The starting design was a nanobody (VHH) of 125 residues, set against the putative septation protein SpoVG from a Clostridiales bacterium.

Target sequence: MVITDVKVRRINSDSKMKAVVSITIDDMFVVHDIKIIDGINGLFVAMPSRKIGDSDYRDIAHPINSETRSYLQEVIFKAYQEQIAADQEAAEQVDVADEAL

Starting nanobody: DVQLVESGGGLVNPGGSLRLSCAASGRTSGIIAMGWFRQAPGKEREFVVAIYSDDSIEDAVSLEGRFTISRDNAKNTVYLQINSLRPEDTAVYYCASTELDYDDDDDDDEVEEYWGQGTLVTVSS

Computed backbone of the complex, before any changes:
Amino acid sequence: MVITDVKVRRINSDSKMKAVVSITIDDMFVVHDIKIIDGINGLFVAMPSRKIGDSDYRDIAHPINSETRSYLQEVIFKAYQEQIAADQEAAEQVDVADEAL
Amino acid sequence: DVQLVESGGGLVNPGGSLRLSCAASGRTSGIIAMGWFRQAPGKEREFVVAIYSDDSIEDAVSLEGRFTISRDNAKNTVYLQINSLRPEDTAVYYCASTELDYDDDDDDDEVEEYWGQGTLVTVSS
């Protein structure tokens, strides 16, 4: 299994919910709505979940072993840091532009 | 709106074992991580172990696997099994959780963090 693309969106550095992410696997399969969360022990990746009952949610896609989880996190965190750097460059260019209210 | 209550602390001899529990109540369906921290007298709070919504476990490497987390089927109670207890394991043990609000939204990105009151573990020397 190879993650062939990562798209990092909705970055919110002022929040514990830092970003929303999509990954593409083997250029063939995509997982949307992955979140980067600042949790009780720092940043971790939360997989997409669906409501299955009144007060019950289940991850609909997730790694099932520690090696795959580590791989996912490494790739996603690298892309997150790269996107932060890219956004900082863009912000410097548009600093005086009115960001919409 | 999650309340975390730890239990199971007490006095134990070196080399012994102890099992701590943390029960979450309230809006527990949004819990995506639960874990344990500890704070020894005069030291900073330190991470022990956590379990995530995908059943993955993260543990502090320095504790050499003596601390094992498990979770009940309803995913709102976690347990900490502490084996081969040493005097340096004497600390207040805290349960903590990360909550994600899937419902509506809202505010400022619906991630909340909750902490229990702690339970004291004393290892006699």
């Amino acid at each position: 299994m190879v993650i062939t693309d990562v798209k990092v969106r909705r970055i919110n550095s002022d929040s514990k919910m830092k970003a929303v992410v999509s990954i593409t696997i083997d250029d063939m399969f995509v997982v949307h709505d992955i979140k980067i969360i600042d949790g009780i022990n720092g940043l971790f990746v939360a997989m997409p979940s669906r409501k299955i009952g009144d007060s019950d949610y289940r991850d609909i896609a997730h790694p099932i072993n520690s090696e795959t989880r580590s791989y996912l996190q490494e790739v996603i965190f690298k892309a997150y840091q790269e996107q932060i750097a890219a956004d900082q460059e863009a912000a410097e260019q548009v600093d005086v532009a009115d960001e919409a209210l | 709106d999650v309340q975390l209550v730890e239990s199971g602390g007490g006095l134990v001899n070196p080399g012994g074992s102890l099992r701590l529990s943390c029960a979450a109540s309230g809006r527990t369906s949004g819990i995506i991580a639960m874990g344990w921290f500890r704070q020894a007298p005069g030291k900073e709070r330190e991470f022990v172990v956590a379990i995530y919504s995908d059943d993955s476990i993260e543990d502090a490497v320095s504790l050499e696997g003596r601390f094992t987390i498990s979770r009940d089927n309803a995913k709102n109670t976690v347990y900490l099994q502490i084996n081969s207890l040493r005097p340096e394991d004497t600390a207040v043990y805290y349960c903590a959780s990360t909550e994600l609000d899937y419902d509506d939204d809202d505010d400022d990105d619906e991630v909340e963090e909750y902490w229990g009151q702690g339970t004291l573990v004393t290892v006699s020397s």

Nothing was measured in the laboratory: every structure and every outcome here was computed. Residues are numbered sequentially along each chain, not by an antibody scheme, and belong to the binder unless marked as the target's.

Residues from CDR1, CDR3 and the framework surrounded the target's I37, I40, N41 and F44. CDR2 reached target D59, H62 and R69, while CDR3 also met target K16, M17, K35, S49 and Y57. This design was the first lead, and each variant was built from, and compared with, the current lead.

The first variant combined Y52K, A96Y and E113M. Y52 had rested on target F44 and A96 on target I40, while E113 had touched I40 and formed a salt bridge with target K16. The bottom line was much poorer predicted binding. No reliable pose emerged, so crowding around target I40 was only one possible cause.

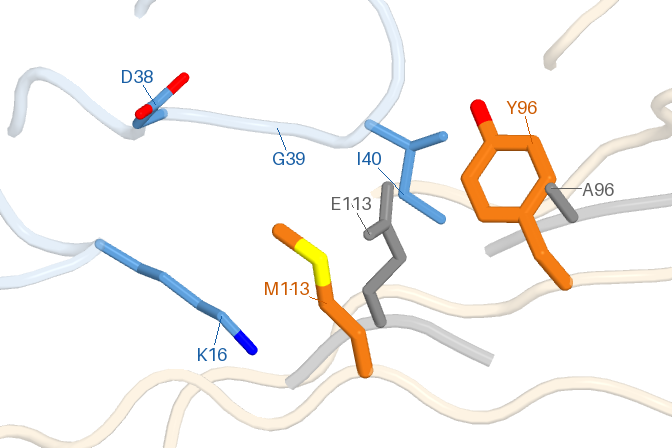
E113M and A96Y near target K16 and I40, with old side chains gray, new ones orange and target residues blue. Each close-up shows one of several predicted models, with close polar atoms joined by dashes; the discussion ignores those that don't recur across predictions.

Next came D54S, L100M and V111A. D54 had paired with target R69, L100 had lain against target K35, and V111 against target K16, M17 and I37. The model suggested that these swaps left recognition about the same. S54 lost the salt bridge and A111 lost target M17, but M100 added target I37, so losses and gains may have cancelled.

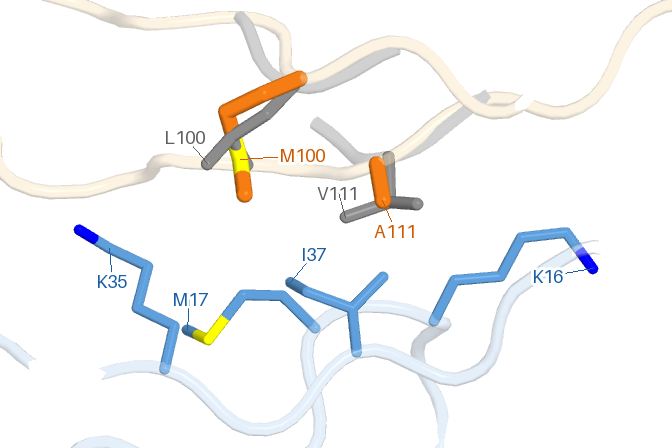
V111A and L100M beside target K16, M17, K35 and I37.

A33E, D54E and D109G were tried together. A33 had grazed target F44, D54 had met target H62 and R69, and D109 had brushed target M17. With these swaps, affinity was predicted to rise, and the variant became the current lead. E33 lay against target I40 and F44 and hydrogen-bonded to the I40 backbone, plausibly filling room that alanine had left empty. E54 kept the salt bridge and gained a backbone hydrogen bond to target D59, despite their like charges. Hydrogen bonds from E58 and T98 were lost, and no single swap could be credited.

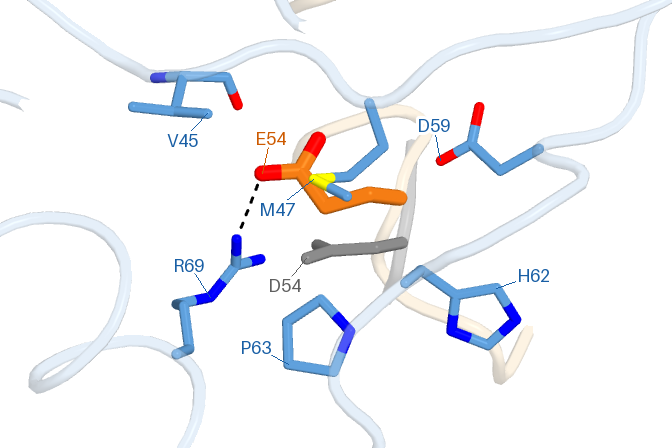
D54E among target D59, H62, P63 and R69.

S29I and S97T altered a serine against target S55 and another at the edge of target I40. With both engineered in, the target was expected to find the binder an essentially unchanged partner. I29 spread onto target D56 and Y57, but the added contact apparently mattered little.

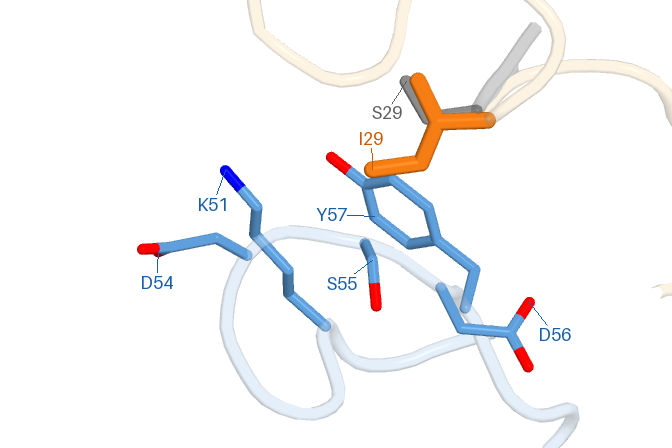
S29I beside target S55, D56 and Y57.

The binder was then altered by S29A, I32V and E113N. S29 had touched target S55, I32 target I37 and F44, and E113 target K16 and I40. Its modelled grip stayed much as it was. V32 no longer reached target I37 and N113 gave up the salt bridge, suggesting that neither contact was essential.

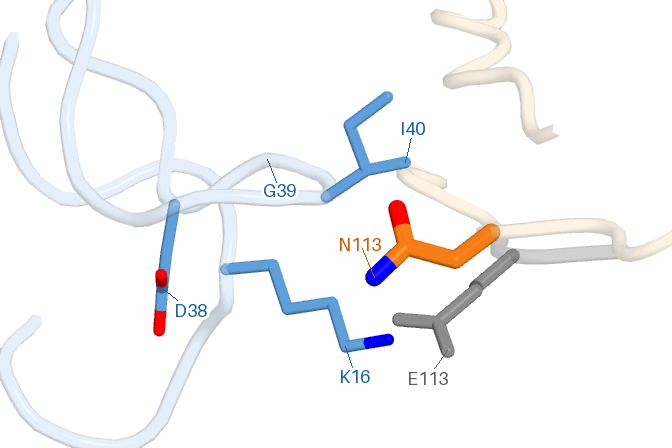
E113N near target K16, G39 and I40.

E33L and D55W replaced the glutamate bonded to the target's I40 backbone and an aspartate with no steady contact. The verdict was far poorer predicted binding, with no dependable pose. Leucine could not supply that hydrogen bond and tryptophan added considerable bulk, but this variant could not separate the two effects.

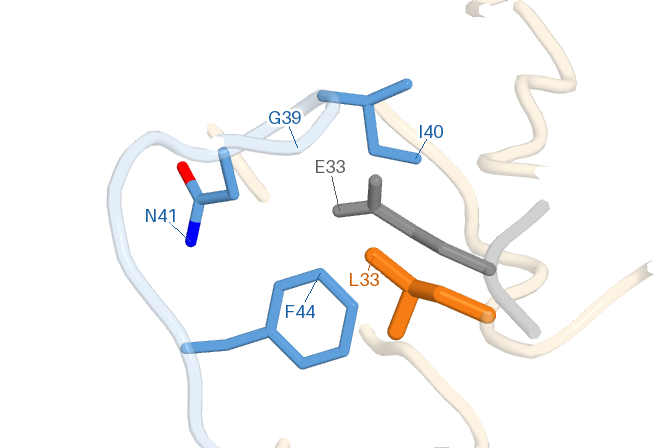
E33L beside target I40, N41 and F44.

In CDR3, Y102I and V111W changed residues that had lain against target S49 and Y57, and against target K16, M17 and I37, respectively. The model suggested that the pair severely hindered recognition, and it found no convincing placement. Tryptophan may have been too large where valine and alanine had fitted, or the tyrosine ring may have been missed.

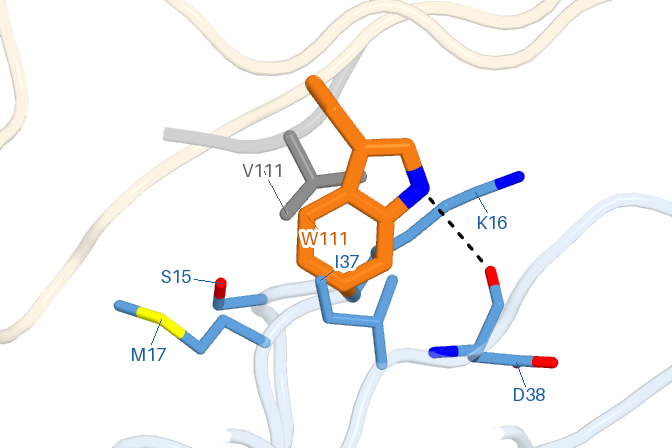
V111W near target K16, M17 and I37.

S29D, E54S and G109L followed. S29 had touched target S55, E54 had paired with target R69, and G109 had skimmed target M17. Should the binder carry all three, its affinity was predicted to fall. D29 formed a salt bridge with target K51 and L109 met target M17 and K35, but S54 lost target H62 and R69, and Y102 left target S49. Since serine at 54 had been tolerated earlier, its cost, if any, probably depended on the accompanying swaps.

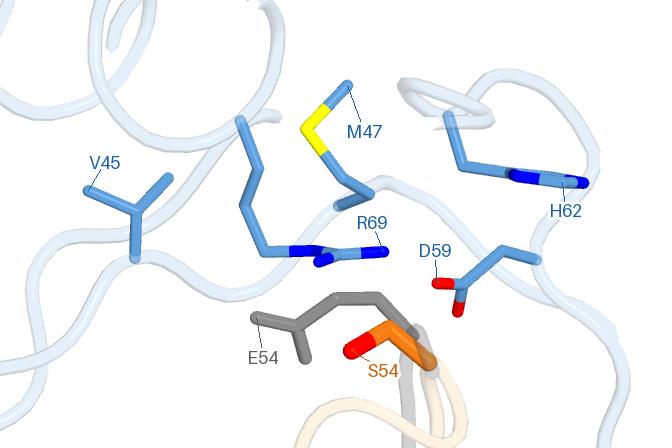
E54S near target D59, H62 and R69.

Another variant carried E33F, S53A and T98Q. E33 had bonded to the target's I40 backbone, S53 had grazed target D59, and T98 had lightly touched target I37, G39 and I40. The target was expected to find this a much looser partner. Q98 bonded to the backbone of target D38 and I40, but F33 made no hydrogen bond and A96 lost its contact with I40. Two larger side chains may have disturbed the fit around this loop.

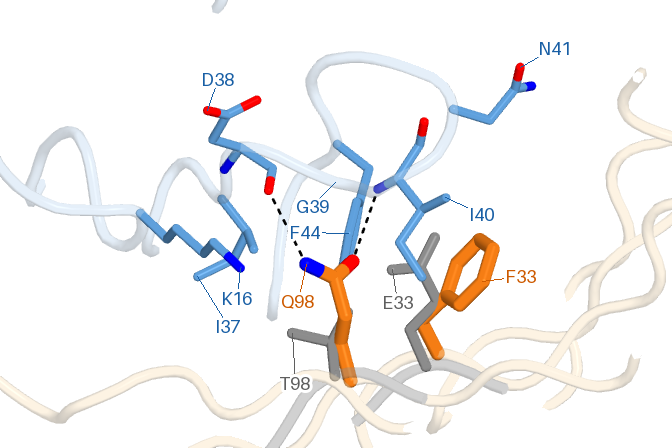
T98Q and E33F around target D38, G39, I40 and F44.

The lead was next altered by Y52V, S97N and D108S, at residues that had rested on target F44, brushed target I40 and lain against target M17, respectively. Its predicted grip loosened. V52 still reached target F44 and added target R69, while S108 nearly lost M17. Valine may have been a poor substitute for a broad aromatic ring.

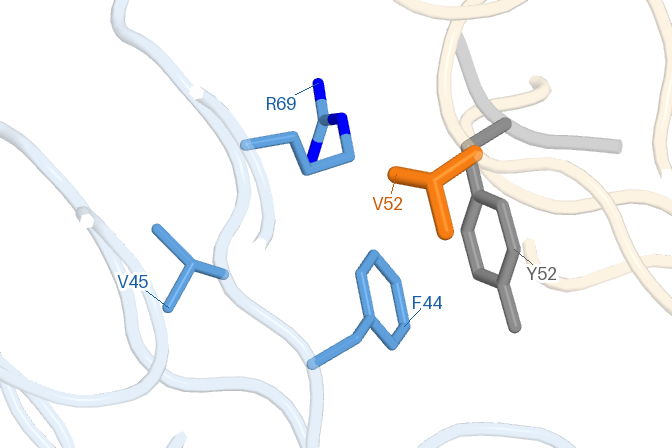
Y52V beside target F44 and R69.

Y52D and D108E revisited the contacts with target F44 and M17. The computed result was much poorer binding. E108 gained a salt bridge with target R10 and reached target V20 and K35, yet I32 lost target I37 and Y102 lost target S49. D52 placed a charge against the target's F44 ring, a likely penalty that the new contacts did not repay.

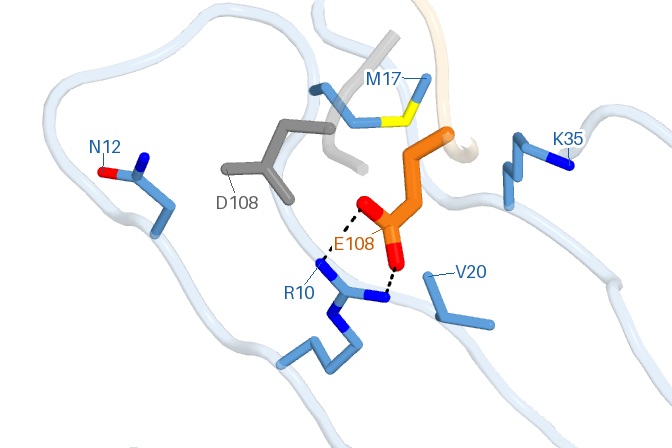
D108E among target R10, M17, V20 and K35.

Y52K returned, now with D55E and D106N. Y52 had rested on target F44, D55 had lacked a steady partner, and the D106 backbone had bonded to target R10. The model suggested that this set hindered recognition. E55 paired with target R58 and bonded to the target's D59 backbone, while N106 lost contact. K52 still touched target F44, but the result again hinted that an aromatic side chain suited it better.

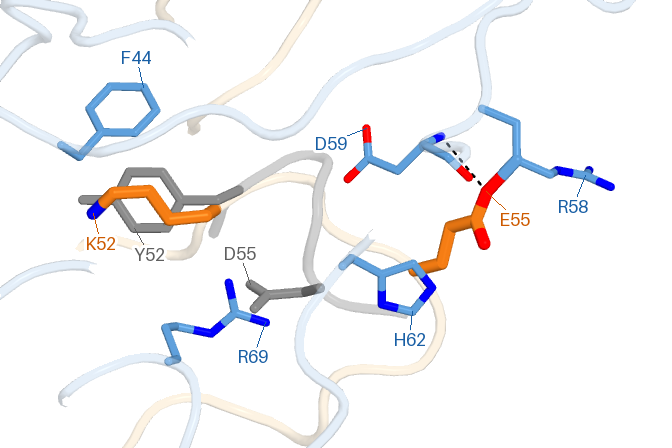
D55E and Y52K near target F44, R58 and D59.

G35S, S53F and Y102W each added bulk. G35 had only just reached target I40 and S53 target D59, while Y102 had lain against target S49 and Y57. With them, affinity was expected to fall steeply. No trustworthy pose was obtained, and any of the three could have caused crowding.

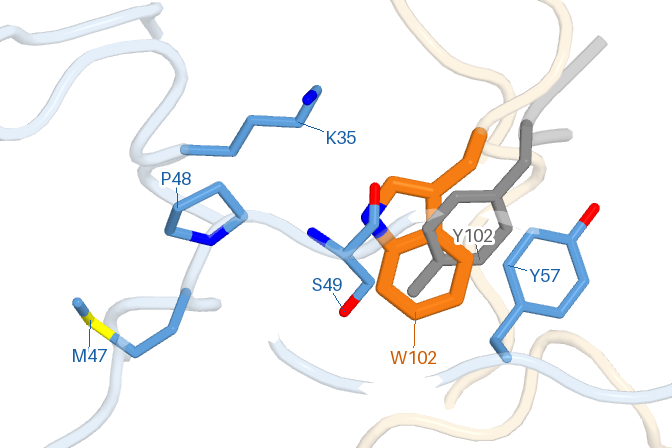
Y102W near target S49 and Y57.

S29R, G35S and T98F changed a contact with target S55 and two small residues bordering target I40. Once they were engineered in, the target was predicted to find the binder a far looser partner. Again the binder had no settled placement. Both enlargements of G35 and both of T98 had now accompanied large losses, suggesting limited room beside target I40.

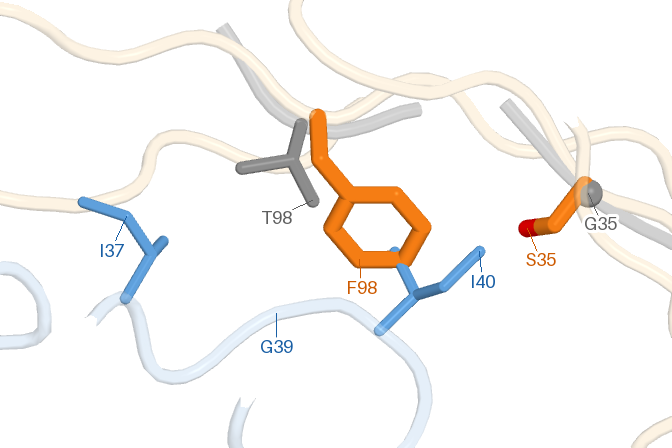
T98F and G35S near target I37, G39 and I40, with the variant laid onto the earlier design's pose.

The binder was then altered by S53R and E113N. S53 had grazed target D59, and E113 had met target K16 and I40. The modelled grip tightened, and this variant became the current lead. R53 formed a salt bridge with target D59, and N113 bonded to the target's G39 backbone. Nearby, S56 and I57 gained hydrogen bonds to target R69 and S66. Because E113N had earlier appeared in a neutral variant, the arginine was the likelier contributor, although it was never tested alone.

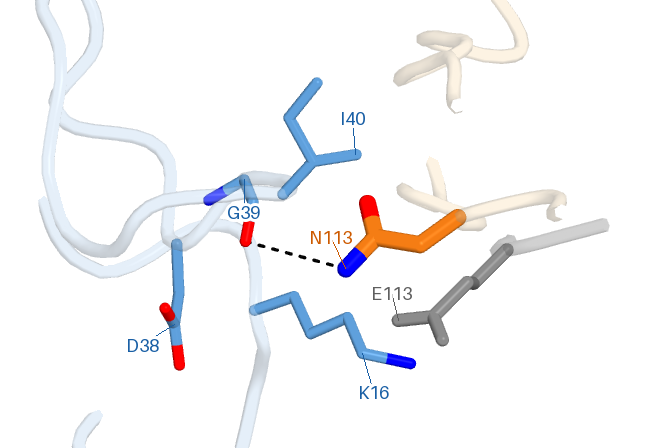
E113N beside target K16, G39 and I40.

I32Y, Y52E and E54A came next. I32 had touched target I37 and F44, Y52 target F44 and R69, and E54 target H62, P63 and R69. In sum, predicted binding was far poorer. Y32 bonded to target D59 and the target's M47 backbone, but A54 lost the salt bridge, and the hydrogen bonds from E33 and S56 disappeared. With E52 also setting a charge against target F44, several losses probably compounded.

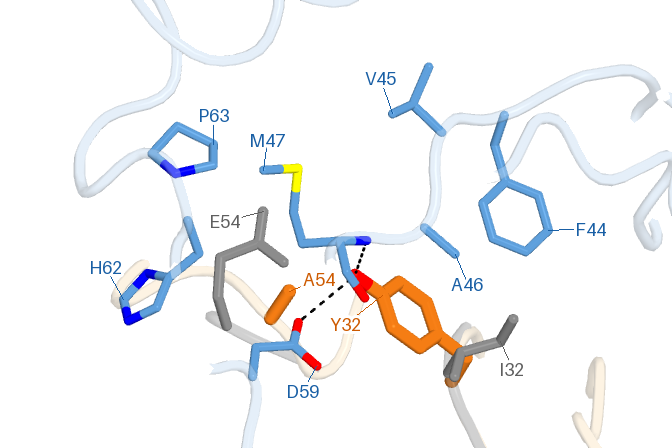
I32Y and E54A near target F44, M47, D59 and H62.

E33L and N113D replaced residues bonded to the backbone of target I40 and G39. The model suggested that they had little effect on recognition. L33 kept the nonpolar contacts with target I40 and F44, and D113 traded its hydrogen bond for a salt bridge with target K16. Position 33 thus seemed to need filling more than a hydrogen bond, which cast suspicion on D55W for the earlier loss with E33L.

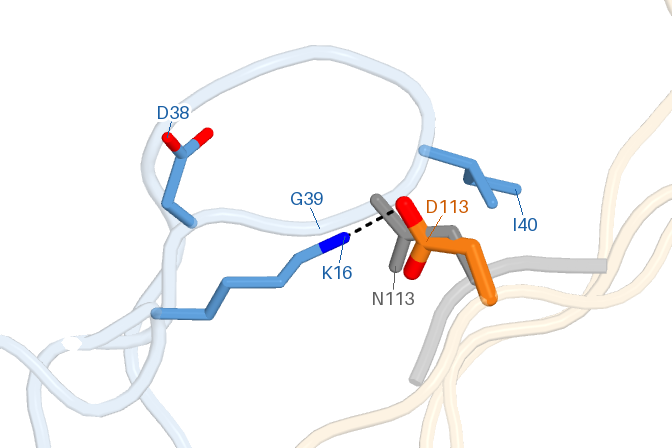
N113D beside target K16, G39 and I40.

S56T, I57T and D103S followed. S56 had bonded to target R69, the I57 backbone had bonded to target S66, and D103 had made no steady contact. Should the binder carry these swaps, its affinity was predicted to rise, so the variant became the current lead. T56 kept its bond and nestled against target I64, N65, S66 and R69, while T57 added a side-chain hydrogen bond to S66. Threonine, offering both a methyl and a hydroxyl, plausibly suited this partly polar surface. S103 remained out of contact, though an indirect effect could not be excluded.

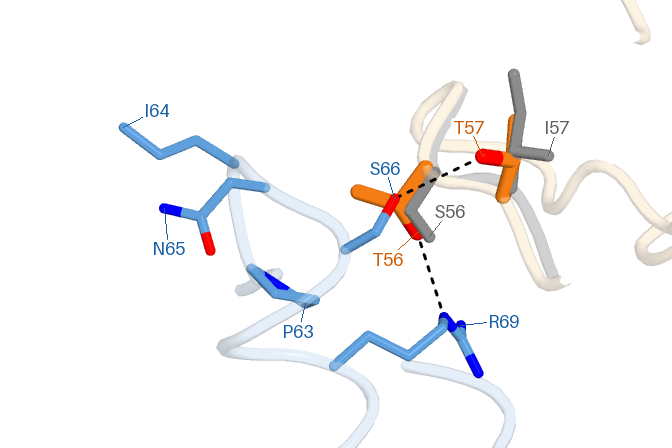
S56T and I57T beside target I64, N65, S66 and R69.

I32V, M34A and L100I were also tried. I32 had lain against target I37 and F44, M34 had skimmed target I40, and L100 had brushed target M17 and K35. The target was expected to find the binder a largely unchanged partner. V32 lost target I37 while I100 gained it, along with M17, perhaps an even exchange.

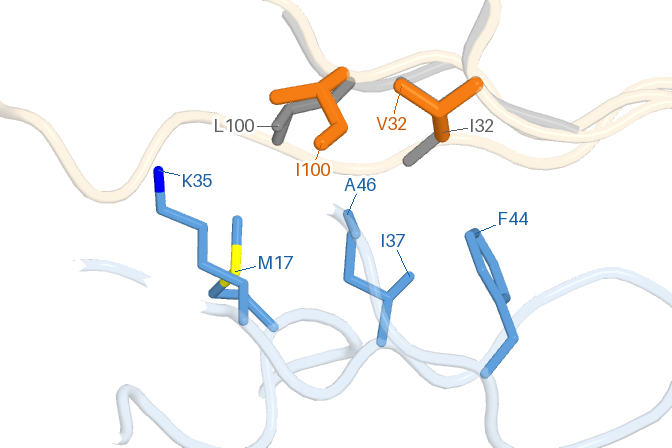
I32V and L100I near target M17, I37 and F44.

The best design was therefore the lead carrying A33E, S53R, D54E, S56T, I57T, D103S, D109G and E113N. It was predicted to bind far better than the start, with a confidently modelled interface.

Final nanobody: DVQLVESGGGLVNPGGSLRLSCAASGRTSGIIEMGWFRQAPGKEREFVVAIYREDTTEDAVSLEGRFTISRDNAKNTVYLQINSLRPEDTAVYYCASTELDYSDDDDDGEVENYWGQGTLVTVSS

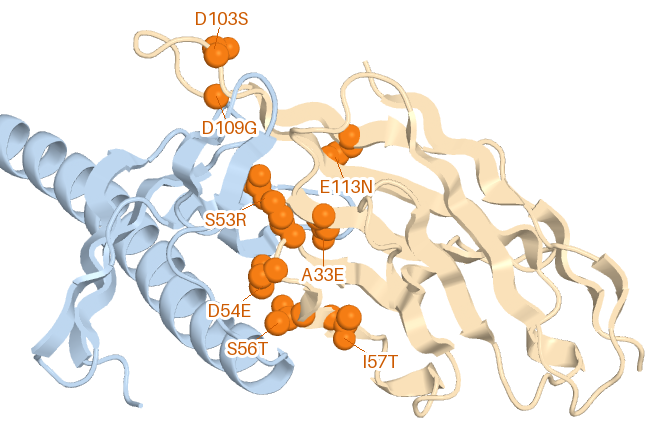
The final complex, with the target pale blue, the binder pale orange and side chains that differ from the start as orange spheres.

The predictions favored a close, mostly nonpolar fit around the target's I37, I40 and F44. That meant isoleucine or valine at 32, glutamate or leucine at 33, tyrosine at 52 and small residues at 35, 96 and 98, with framework F37 and F47 against target N41. In CDR2 they favored R53 opposite target D59, E54 opposite target R69, and threonines at 56 and 57 near target S66. In CDR3 they favored keeping Y102 by target S49 and Y57, a compact residue at 111, and asparagine or aspartate at 113 beside target G39.

Since swaps always came in groups, these preferences remain inferences. The changes to avoid appeared to be replacing either tyrosine, especially with a charge against target F44, and adding bulk at 35, 96, 98 or 111. New salt bridges with target R10, K51 or R58 did not rescue the predicted binding of variants that gave up established contacts.